Designing a minibinder against a DUF2147 domain-containing protein

The surface the binder covers is a patch of beta strands and neighbouring loops on a DUF2147 domain-containing protein from Spirosomataceae. It offers aromatic and aliphatic side chains alongside polar and charged ones.

Target sequence: MIALLLSGLSILTSFTSTAVENRIVGIWQSVDNDLRVEMYAHNGQYNGRLAWFLCADDDPPMAAQLDTENPNPALRSRPWLGMNIVEQLTYTGHDEWSGGKVYDPNSGHTFEATVRLTNPDRLIVRGFWKTPLFGRNMQFHRIAPGEKQPGELSAKK

Starting binder, 93 residues: MSVFEEVAEKLEEILDEFEEVRKTTDAEAALAWFYSKVDRVFDEYAGESSELNRIFDEFYDEMFEHADLDVDALAAFLKRQVKKAIRKAREEA

Computed backbone of the complex, before any changes:
Amino acid sequence: MIALLLSGLSILTSFTSTAVENRIVGIWQSVDNDLRVEMYAHNGQYNGRLAWFLCADDDPPMAAQLDTENPNPALRSRPWLGMNIVEQLTYTGHDEWSGGKVYDPNSGHTFEATVRLTNPDRLIVRGFWKTPLFGRNMQFHRIAPGEKQPGELSAKK
Amino acid sequence: MSVFEEVAEKLEEILDEFEEVRKTTDAEAALAWFYSKVDRVFDEYAGESSELNRIFDEFYDEMFEHADLDVDALAAFLKRQVKKAIRKAREEA
């Protein structure tokens, strides 16, 4: 009787906690305007896949770029487009997701990853190696669904 | 003042401060302080200019390539890379 009311409050708290964790879901564009990552929920964790990237003049077109620098030869023929570059993030409170990995297909290197929201539309990915000291922040802003890619027009603005 | 000159000036200040920090702090702590200050400047100016971002990318790539150096060698290397970043930024200013 009284326990049912307490159970109801716990359920609301759990639902709110899930909604809080899903705030990183969406499409995110780097502040350099050279890549987009789609963050999505997967098995109680969060992954991010390459949704778009700016190609250098002498690189293959975006659809033809392959993961040739991967240390695993079996993976070198996979496309860059659509591959997971962020994996295994878990919400750890205070607008932070931790315990993940970030992969750089340019170098073939994998780093430990943490992700933080500084506001609903600004996401920071920190990749680091060996110790938390040696790391780099990558800053992103949220993209509205259907927003045009910057490499065609907005990169010149 | 251009963002290139702003970055160059902030990095010069960090270089000067590092020499003082090294006198009063163990080598590992001083190196951690130095890297953190530089990393923070680059983070502050991320997205301001594609040429600045190229300078930052080169710095991080070199640090990753040499992260296994011992503390004293890494400190000397890091100082050289920061001086290189200052020079490149001023060439753009």
């Amino acid at each position: 009787m009284i326990a049912l009311l307490l159970s109801g409050l716990s359920i609301l708290t759990s639902f709110t906690s899930t909604a809080v964790e899903n705030r990183i879901v969406g499409i995110w564009q780097s502040v350099d305007n050279d890549l987009r990552v789609e963050m999505y929920a997967h098995n109680g964790q969060y992954n991010g896949r390459l949704a778009w990237f700016l190609c250098a003049d002498d690189d293959p077109p975006m659809a033809a770029q392959l993961d040739t620098e991967n240390p695993n030869p079996a993976l070198r023929s996979r496309p860059w487009l659509g591959m997971n570059i962020v994996e295994q993030l878990t919400y750890t409170g205070h607008d932070e997701w931790s315990g993940g990995k970030v992969y750089d297909p340019n170098s073939g290197h994998t780093f430990e990853a943490t992700v933080r929201l500084t506001n609903p539309d600004r996401l920071i990915v920190r990749g680091f190696w060996k110790t938390p000291l040696f790391g780099r922040n990558m800053q992103f802003h949220r993209i509205a669904p259907g927003e045009k890619q910057p490499g065609e027009l907005s990169a010149k603005k | 003042m251009s963002v290139f000159e702003e970055v160059a000036e902030k990095l010069e200040e960090i270089l000067d401060e590092f020499e003082e920090v090294r006198k009063t702090t163990d080598a590992e702590a001083a190196l951690a302080w130095f890297y953190s200050k530089v990393d923070r400047v680059f983070d502050e100016y991320a997205g301001e200019s594609s040429e600045l971002n190229r300078i930052f990318d080169e710095f991080y790539d070199e640090m990753f390539e040499h992260a296994d150096l011992d503390v004293d060698a890494l400190a000397a290397f890091l100082k050289r890379q920061v001086k290189k970043a200052i020079r490149k930024a001023r060439e753009e200013a």

Every structure and every effect on binding described here is predicted by computation, not measured. Each design makes replacements in the best binder so far, called the incumbent, and these are carried forward only if that design takes its place.

1. Would leucine in place of Asp43, with threonine in place of Asp57, hurt the binder's grip on the target? Prediction: Yes, it would weaken binding greatly. On the binder's second helix, Asp43 hydrogen-bonds to target Asn137 and Gln139, whereas leucine only rests against target Ile124 and Asn137. On the third helix, threonine reduces a salt bridge with target Arg136 to a hydrogen bond and packing. Either loss could be responsible.

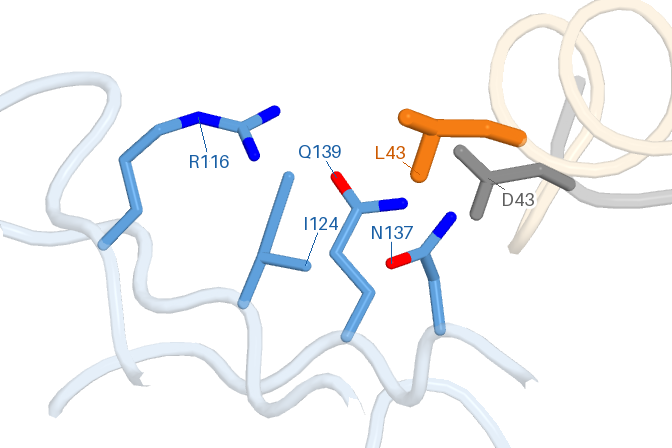
Leucine (orange) in place of binder Asp43 (gray), with target Arg116, Ile124, Asn137 and Gln139 in blue. Each close-up shows one of several predicted models, with close polar atoms joined by dashes; only those that persist from model to model count as bonds in the text.

2. Would you expect glutamine in place of Tyr60, with leucine in place of Met63, to destabilise the complex? Prediction: Yes, it is likely destabilised severely. From the third helix, Tyr60 lies against target Arg136 and Met63 against target Phe134. The altered binder cannot be placed reliably on the target, so the two effects remain unexplained.

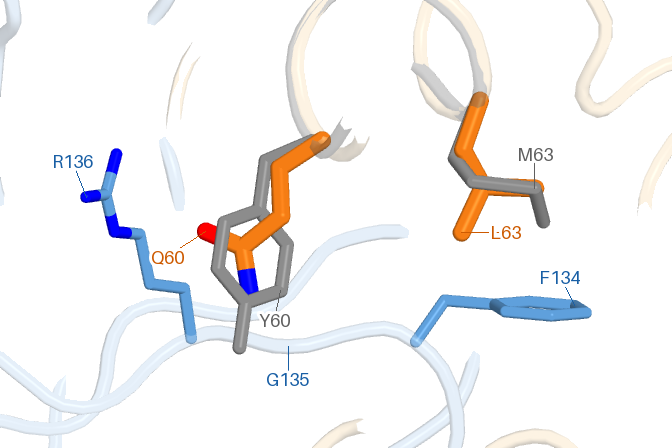
Glutamine and leucine in place of binder Tyr60 and Met63, overlaid on the earlier pose beside target Phe134, Gly135 and Arg136.

3. Does binding get worse or better with leucine in place of Asp70? Prediction: Much worse, most likely. This loop aspartate has no lasting contact with the target, yet the design finds no convincing bound position. The contacts do not explain why.

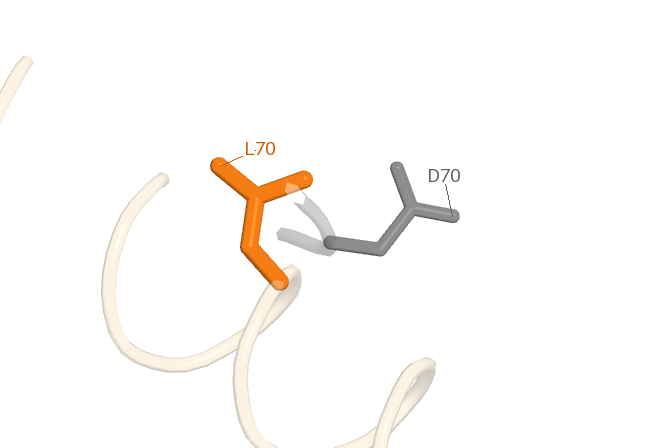
Leucine in place of binder Asp70, with no target residue near enough to draw.

4. Is glutamate in place of Asp43 harmful or helpful to the complex? Prediction: Harmful. Glutamate keeps the contacts with target Asn137 but loses the hydrogen bonds to target Gln139. Since the charge is unchanged, the shorter reach of aspartate probably suits this site.

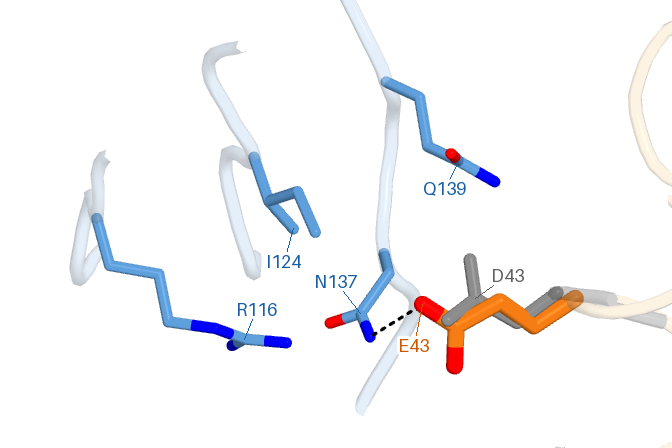
Glutamate in place of binder Asp43, near target Arg116, Ile124, Asn137 and Gln139.

5. Would isoleucine in place of Ala32, with leucine in place of Tyr35, loosen the binder's grip? Prediction: Yes, drastically. Both original residues, on the second helix, touch target Leu133. Tyr35 also meets target Phe134 and hydrogen-bonds to the backbone of target Gly135, which a leucine side chain cannot do. That may matter, as may the added bulk at binder position 32, but no dependable complex emerges to show it.

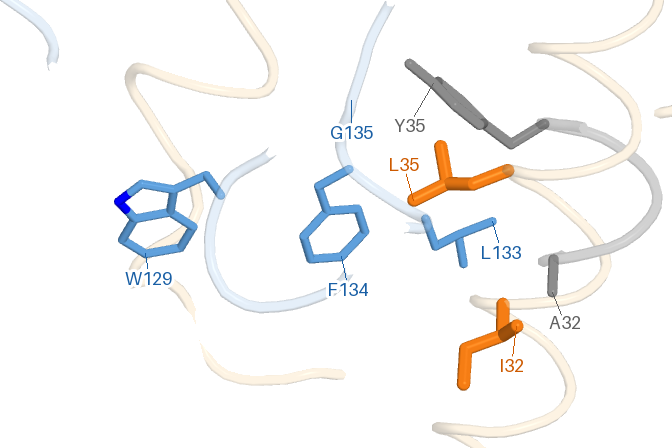
Isoleucine and leucine in place of binder Ala32 and Tyr35, near target Trp129, Leu133, Phe134 and Gly135.

6. Would you expect valine in place of Ala32, with histidine in place of Met63, to destabilise the complex? Prediction: Yes, and likely by a wide margin. The original residues sit against target Leu133 and Phe134 respectively, and the new design's placement is uncertain. Branched valine may crowd this hydrophobic loop, or histidine may be too polar for it.

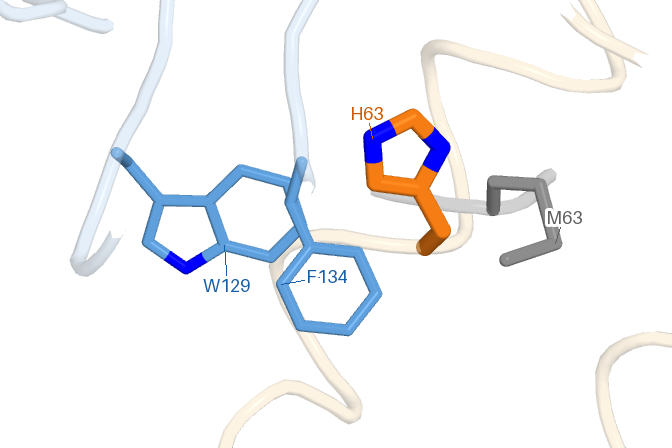
Histidine in place of binder Met63, near target Trp129 and Phe134.

7. Does binding get worse or better with methionine in place of Tyr35 and leucine in place of Phe64? Prediction: Far worse, most likely. Phe64, on the third helix, nestles against target His109, Phe111 and Trp129. The design gives up that ring as well as Tyr35's ring and hydroxyl, and has no trustworthy bound arrangement. Either replacement could be the cause.

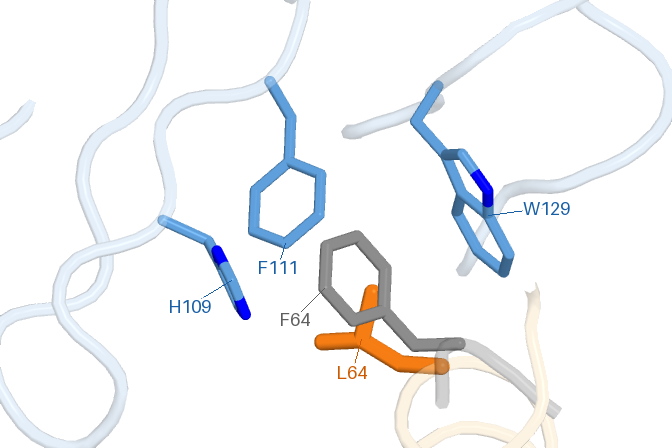
Leucine in place of binder Phe64, near target His109, Phe111 and Trp129.

8. Is glutamine in place of Ala46 harmful or helpful to the complex? Prediction: Very helpful. The small loop alanine only grazes target Val31, Asp32 and Gln139. Glutamine fits against target Val31, Met138 and Gln139 and hydrogen-bonds to the backbone of target Asn137 and Gln139. Its amide can both donate and accept hydrogen bonds, which plausibly suits an exposed strand. This design becomes the incumbent.

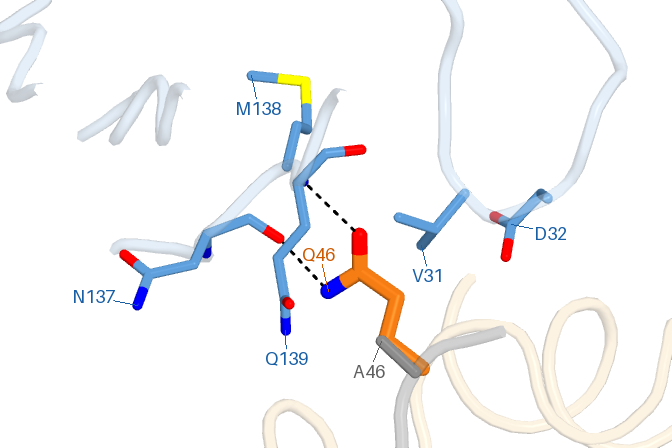
Glutamine in place of binder Ala46, near target Val31, Asp32, Asn137, Met138 and Gln139.

9. Would methionine in place of Phe64, with isoleucine in place of Ala67, hurt the binder's grip? Prediction: No, binding should hold steady. Methionine keeps all three of phenylalanine's partners, while isoleucine, in the following loop, adds target Phe134 to alanine's contact with target Trp129. The replacements may each be neutral or may offset one another, and neither is kept.

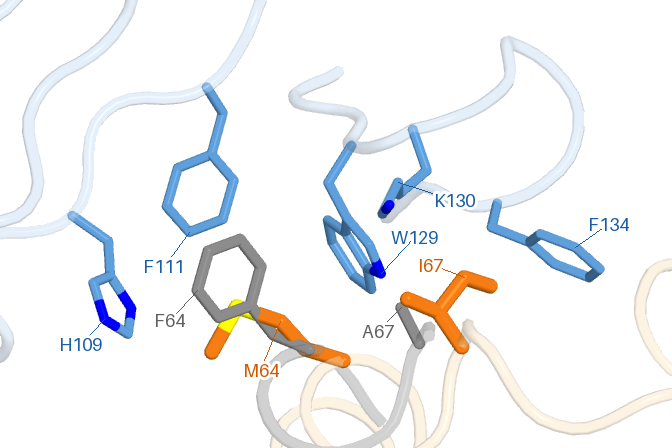
Methionine and isoleucine in place of binder Phe64 and Ala67, near target His109, Phe111, Trp129 and Phe134.

10. Would you expect tyrosine in place of Phe64 to destabilise the complex? Prediction: No, stability likely stays about the same. The ring still meets target His109, Phe111 and Trp129, and the added hydroxyl appears to bring neither gain nor cost. The incumbent stands.

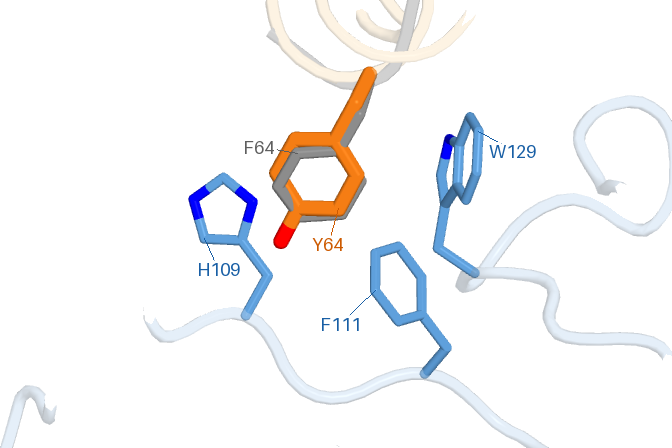
Tyrosine in place of binder Phe64, near target His109, Phe111 and Trp129.

11. Does binding get worse or better with glutamine in place of Ser50 and tyrosine in place of Asp57? Prediction: Most likely neither. On the third helix, glutamine merely brushes the target where serine had no stable contact. Tyrosine trades the salt bridge with target Arg136 for a hydrogen bond to target Asp104, suggesting that the bridge is replaceable.

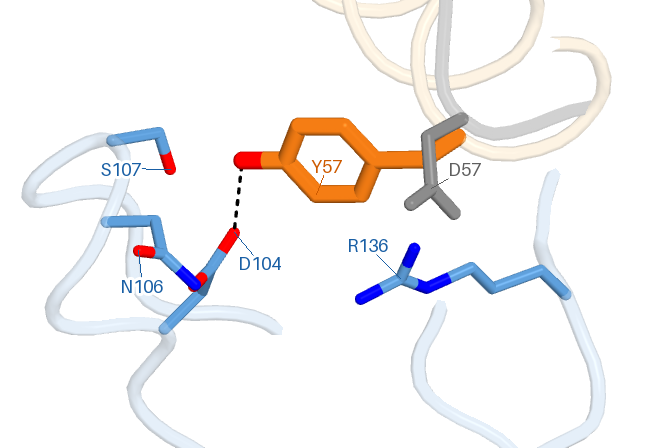
Tyrosine in place of binder Asp57, near target Asp104, Asn106, Ser107 and Arg136.

12. Is glutamine in place of Phe64 harmful or helpful to the complex? Prediction: Harmful. Glutamine touches the same three target residues and even adds a hydrogen bond to target His109. This aromatic cluster seems to value a broad nonpolar surface above an extra polar bond.

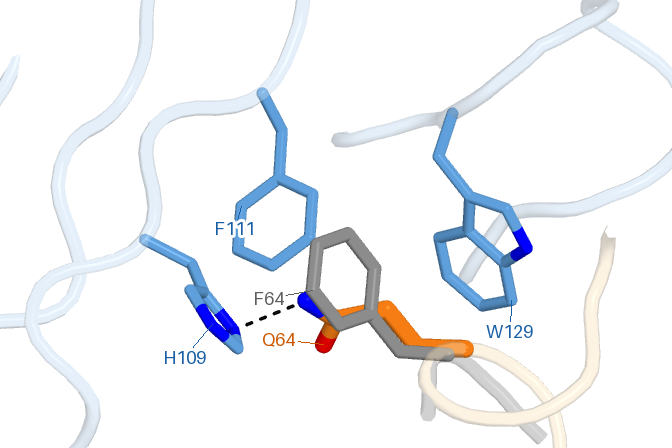
Glutamine in place of binder Phe64, near target His109, Phe111 and Trp129.

13. Would methionine in place of Tyr35, with isoleucine in place of Phe64, hurt the binder's grip? Prediction: Yes, it would weaken binding sharply. As in design 7, the rings facing target Phe134 and Trp129 are gone, and the binder has no credible placement. Tyr35 is missing from designs 5, 7 and 13, which suggests that it matters, although each carries a second replacement.

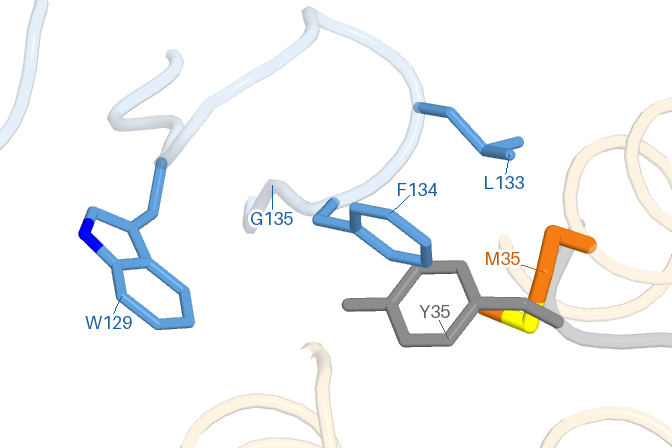
Methionine in place of binder Tyr35, near target Trp129, Leu133, Phe134 and Gly135.

14. Would you expect glutamate in place of Phe56, with isoleucine in place of Ala67, to destabilise the complex? Prediction: No, the complex is likely stabilised. Binder position 67 shifts its contact from target Trp129 to Phe134, which binder Leu31 now also reaches. Position 56, on the third helix, only skims target Arg136 before and after, though a negative charge may be welcome there. Isoleucine brings no net gain in design 9, so it cannot simply take the credit. Both replacements enter the incumbent.

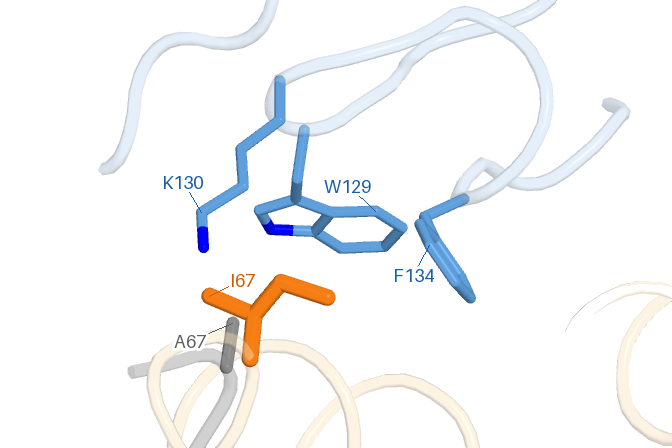
Isoleucine in place of binder Ala67, near target Trp129, Lys130 and Phe134.

15. Does binding get worse or better with asparagine in place of Tyr60? Prediction: Much worse, most likely. Tyrosine lies against target Arg136, and with asparagine no reliable complex forms in the model. Aromatic rings pair well with arginine's flat, charged head, and a short amide is probably a poor substitute, consistent with design 2.

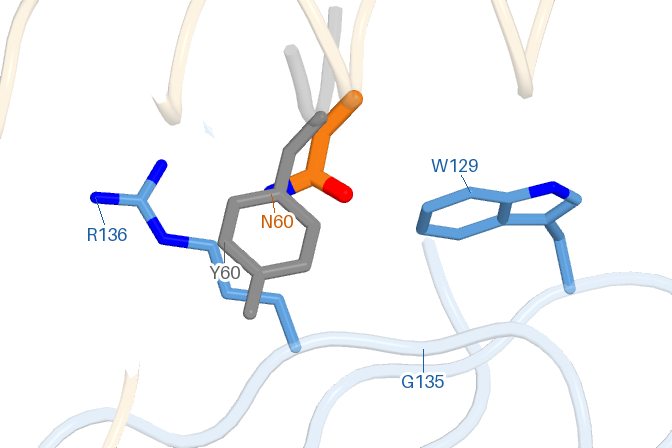
Asparagine in place of binder Tyr60, near target Trp129, Gly135 and Arg136.

16. Is glycine in place of Asp39, with tyrosine in place of Phe64, harmful or helpful? Prediction: Harmful. Glycine removes a salt bridge with target Arg126 and may loosen the second helix. Binder Leu31 also leaves target Phe134, and binder Asp43 loses a hydrogen bond to target Gln139. New contacts, binder Ala32 against target Leu133 and a salt bridge from binder Glu56 to target Arg136, evidently do not compensate. Tyrosine keeps its partners and is neutral alone in design 10, so glycine is the likelier cause.

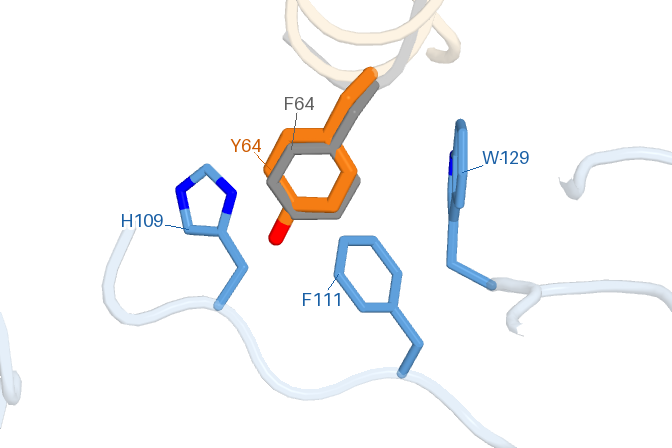
Tyrosine in place of binder Phe64, beside target His109, Phe111 and Trp129.

17. Would lysine in place of Asn53, with tryptophan in place of Phe64, hurt the binder's grip? Prediction: No, it would improve it. On the third helix, lysine swaps a hydrogen bond to target Asp32 for packing there and forms a salt bridge with target Asp34, despite nearing the like charge of target Arg136. Tryptophan meets target His109 and Phe111 but no longer Trp129, and binder Ala32 regains target Leu133. The salt bridge, the larger ring or both may help, and both replacements are kept.

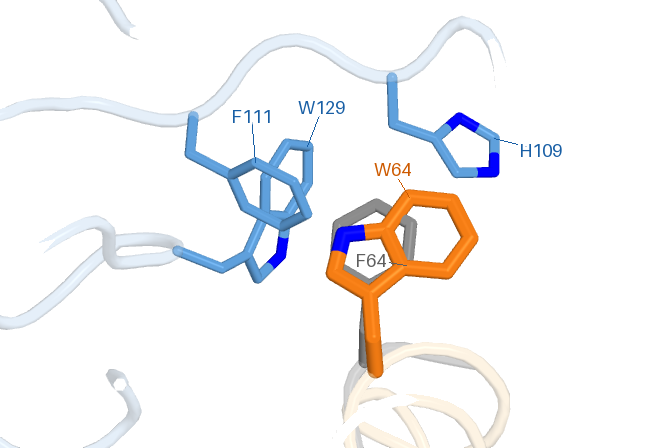
Tryptophan in place of binder Phe64, near target His109, Phe111 and Trp129.

Design 17 is the best overall and is predicted to be far better than the starting binder. It carries Gln46, Lys53, Glu56, Trp64 and Ile67.

Final sequence: MSVFEEVAEKLEEILDEFEEVRKTTDAEAALAWFYSKVDRVFDEYQGESSELKRIEDEFYDEMWEHIDLDVDALAAFLKRQVKKAIRKAREEA

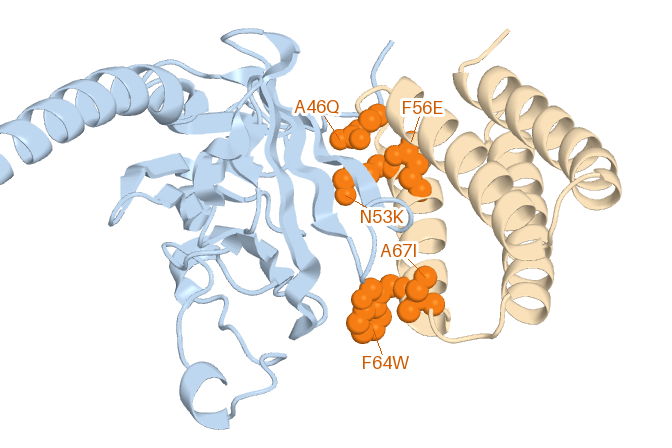
The final complex, with the target pale blue, the binder pale orange and the side chains that differ from the start as orange spheres.

For this target, the predictions favor a binder with well-placed polar groups beside target Asn137 and Gln139: glutamine at position 46 to reach the strand's backbone, and aspartate at 43. They favor tyrosine at 60 against target Arg136, and an aromatic ring, or possibly methionine, at 64 against target His109 and Phe111.

Paired replacements give less certain support for binder Ala32, Tyr35, Met63 and Ile67 around target Leu133 and Phe134, and for complementary charges: binder Asp39 with target Arg126, binder Lys53 with target Asp34, and perhaps binder Glu56 near target Arg136. The predictions argue against glutamate at binder position 43, amide side chains at 60 or 64, leucine at 70 and probably glycine at 39.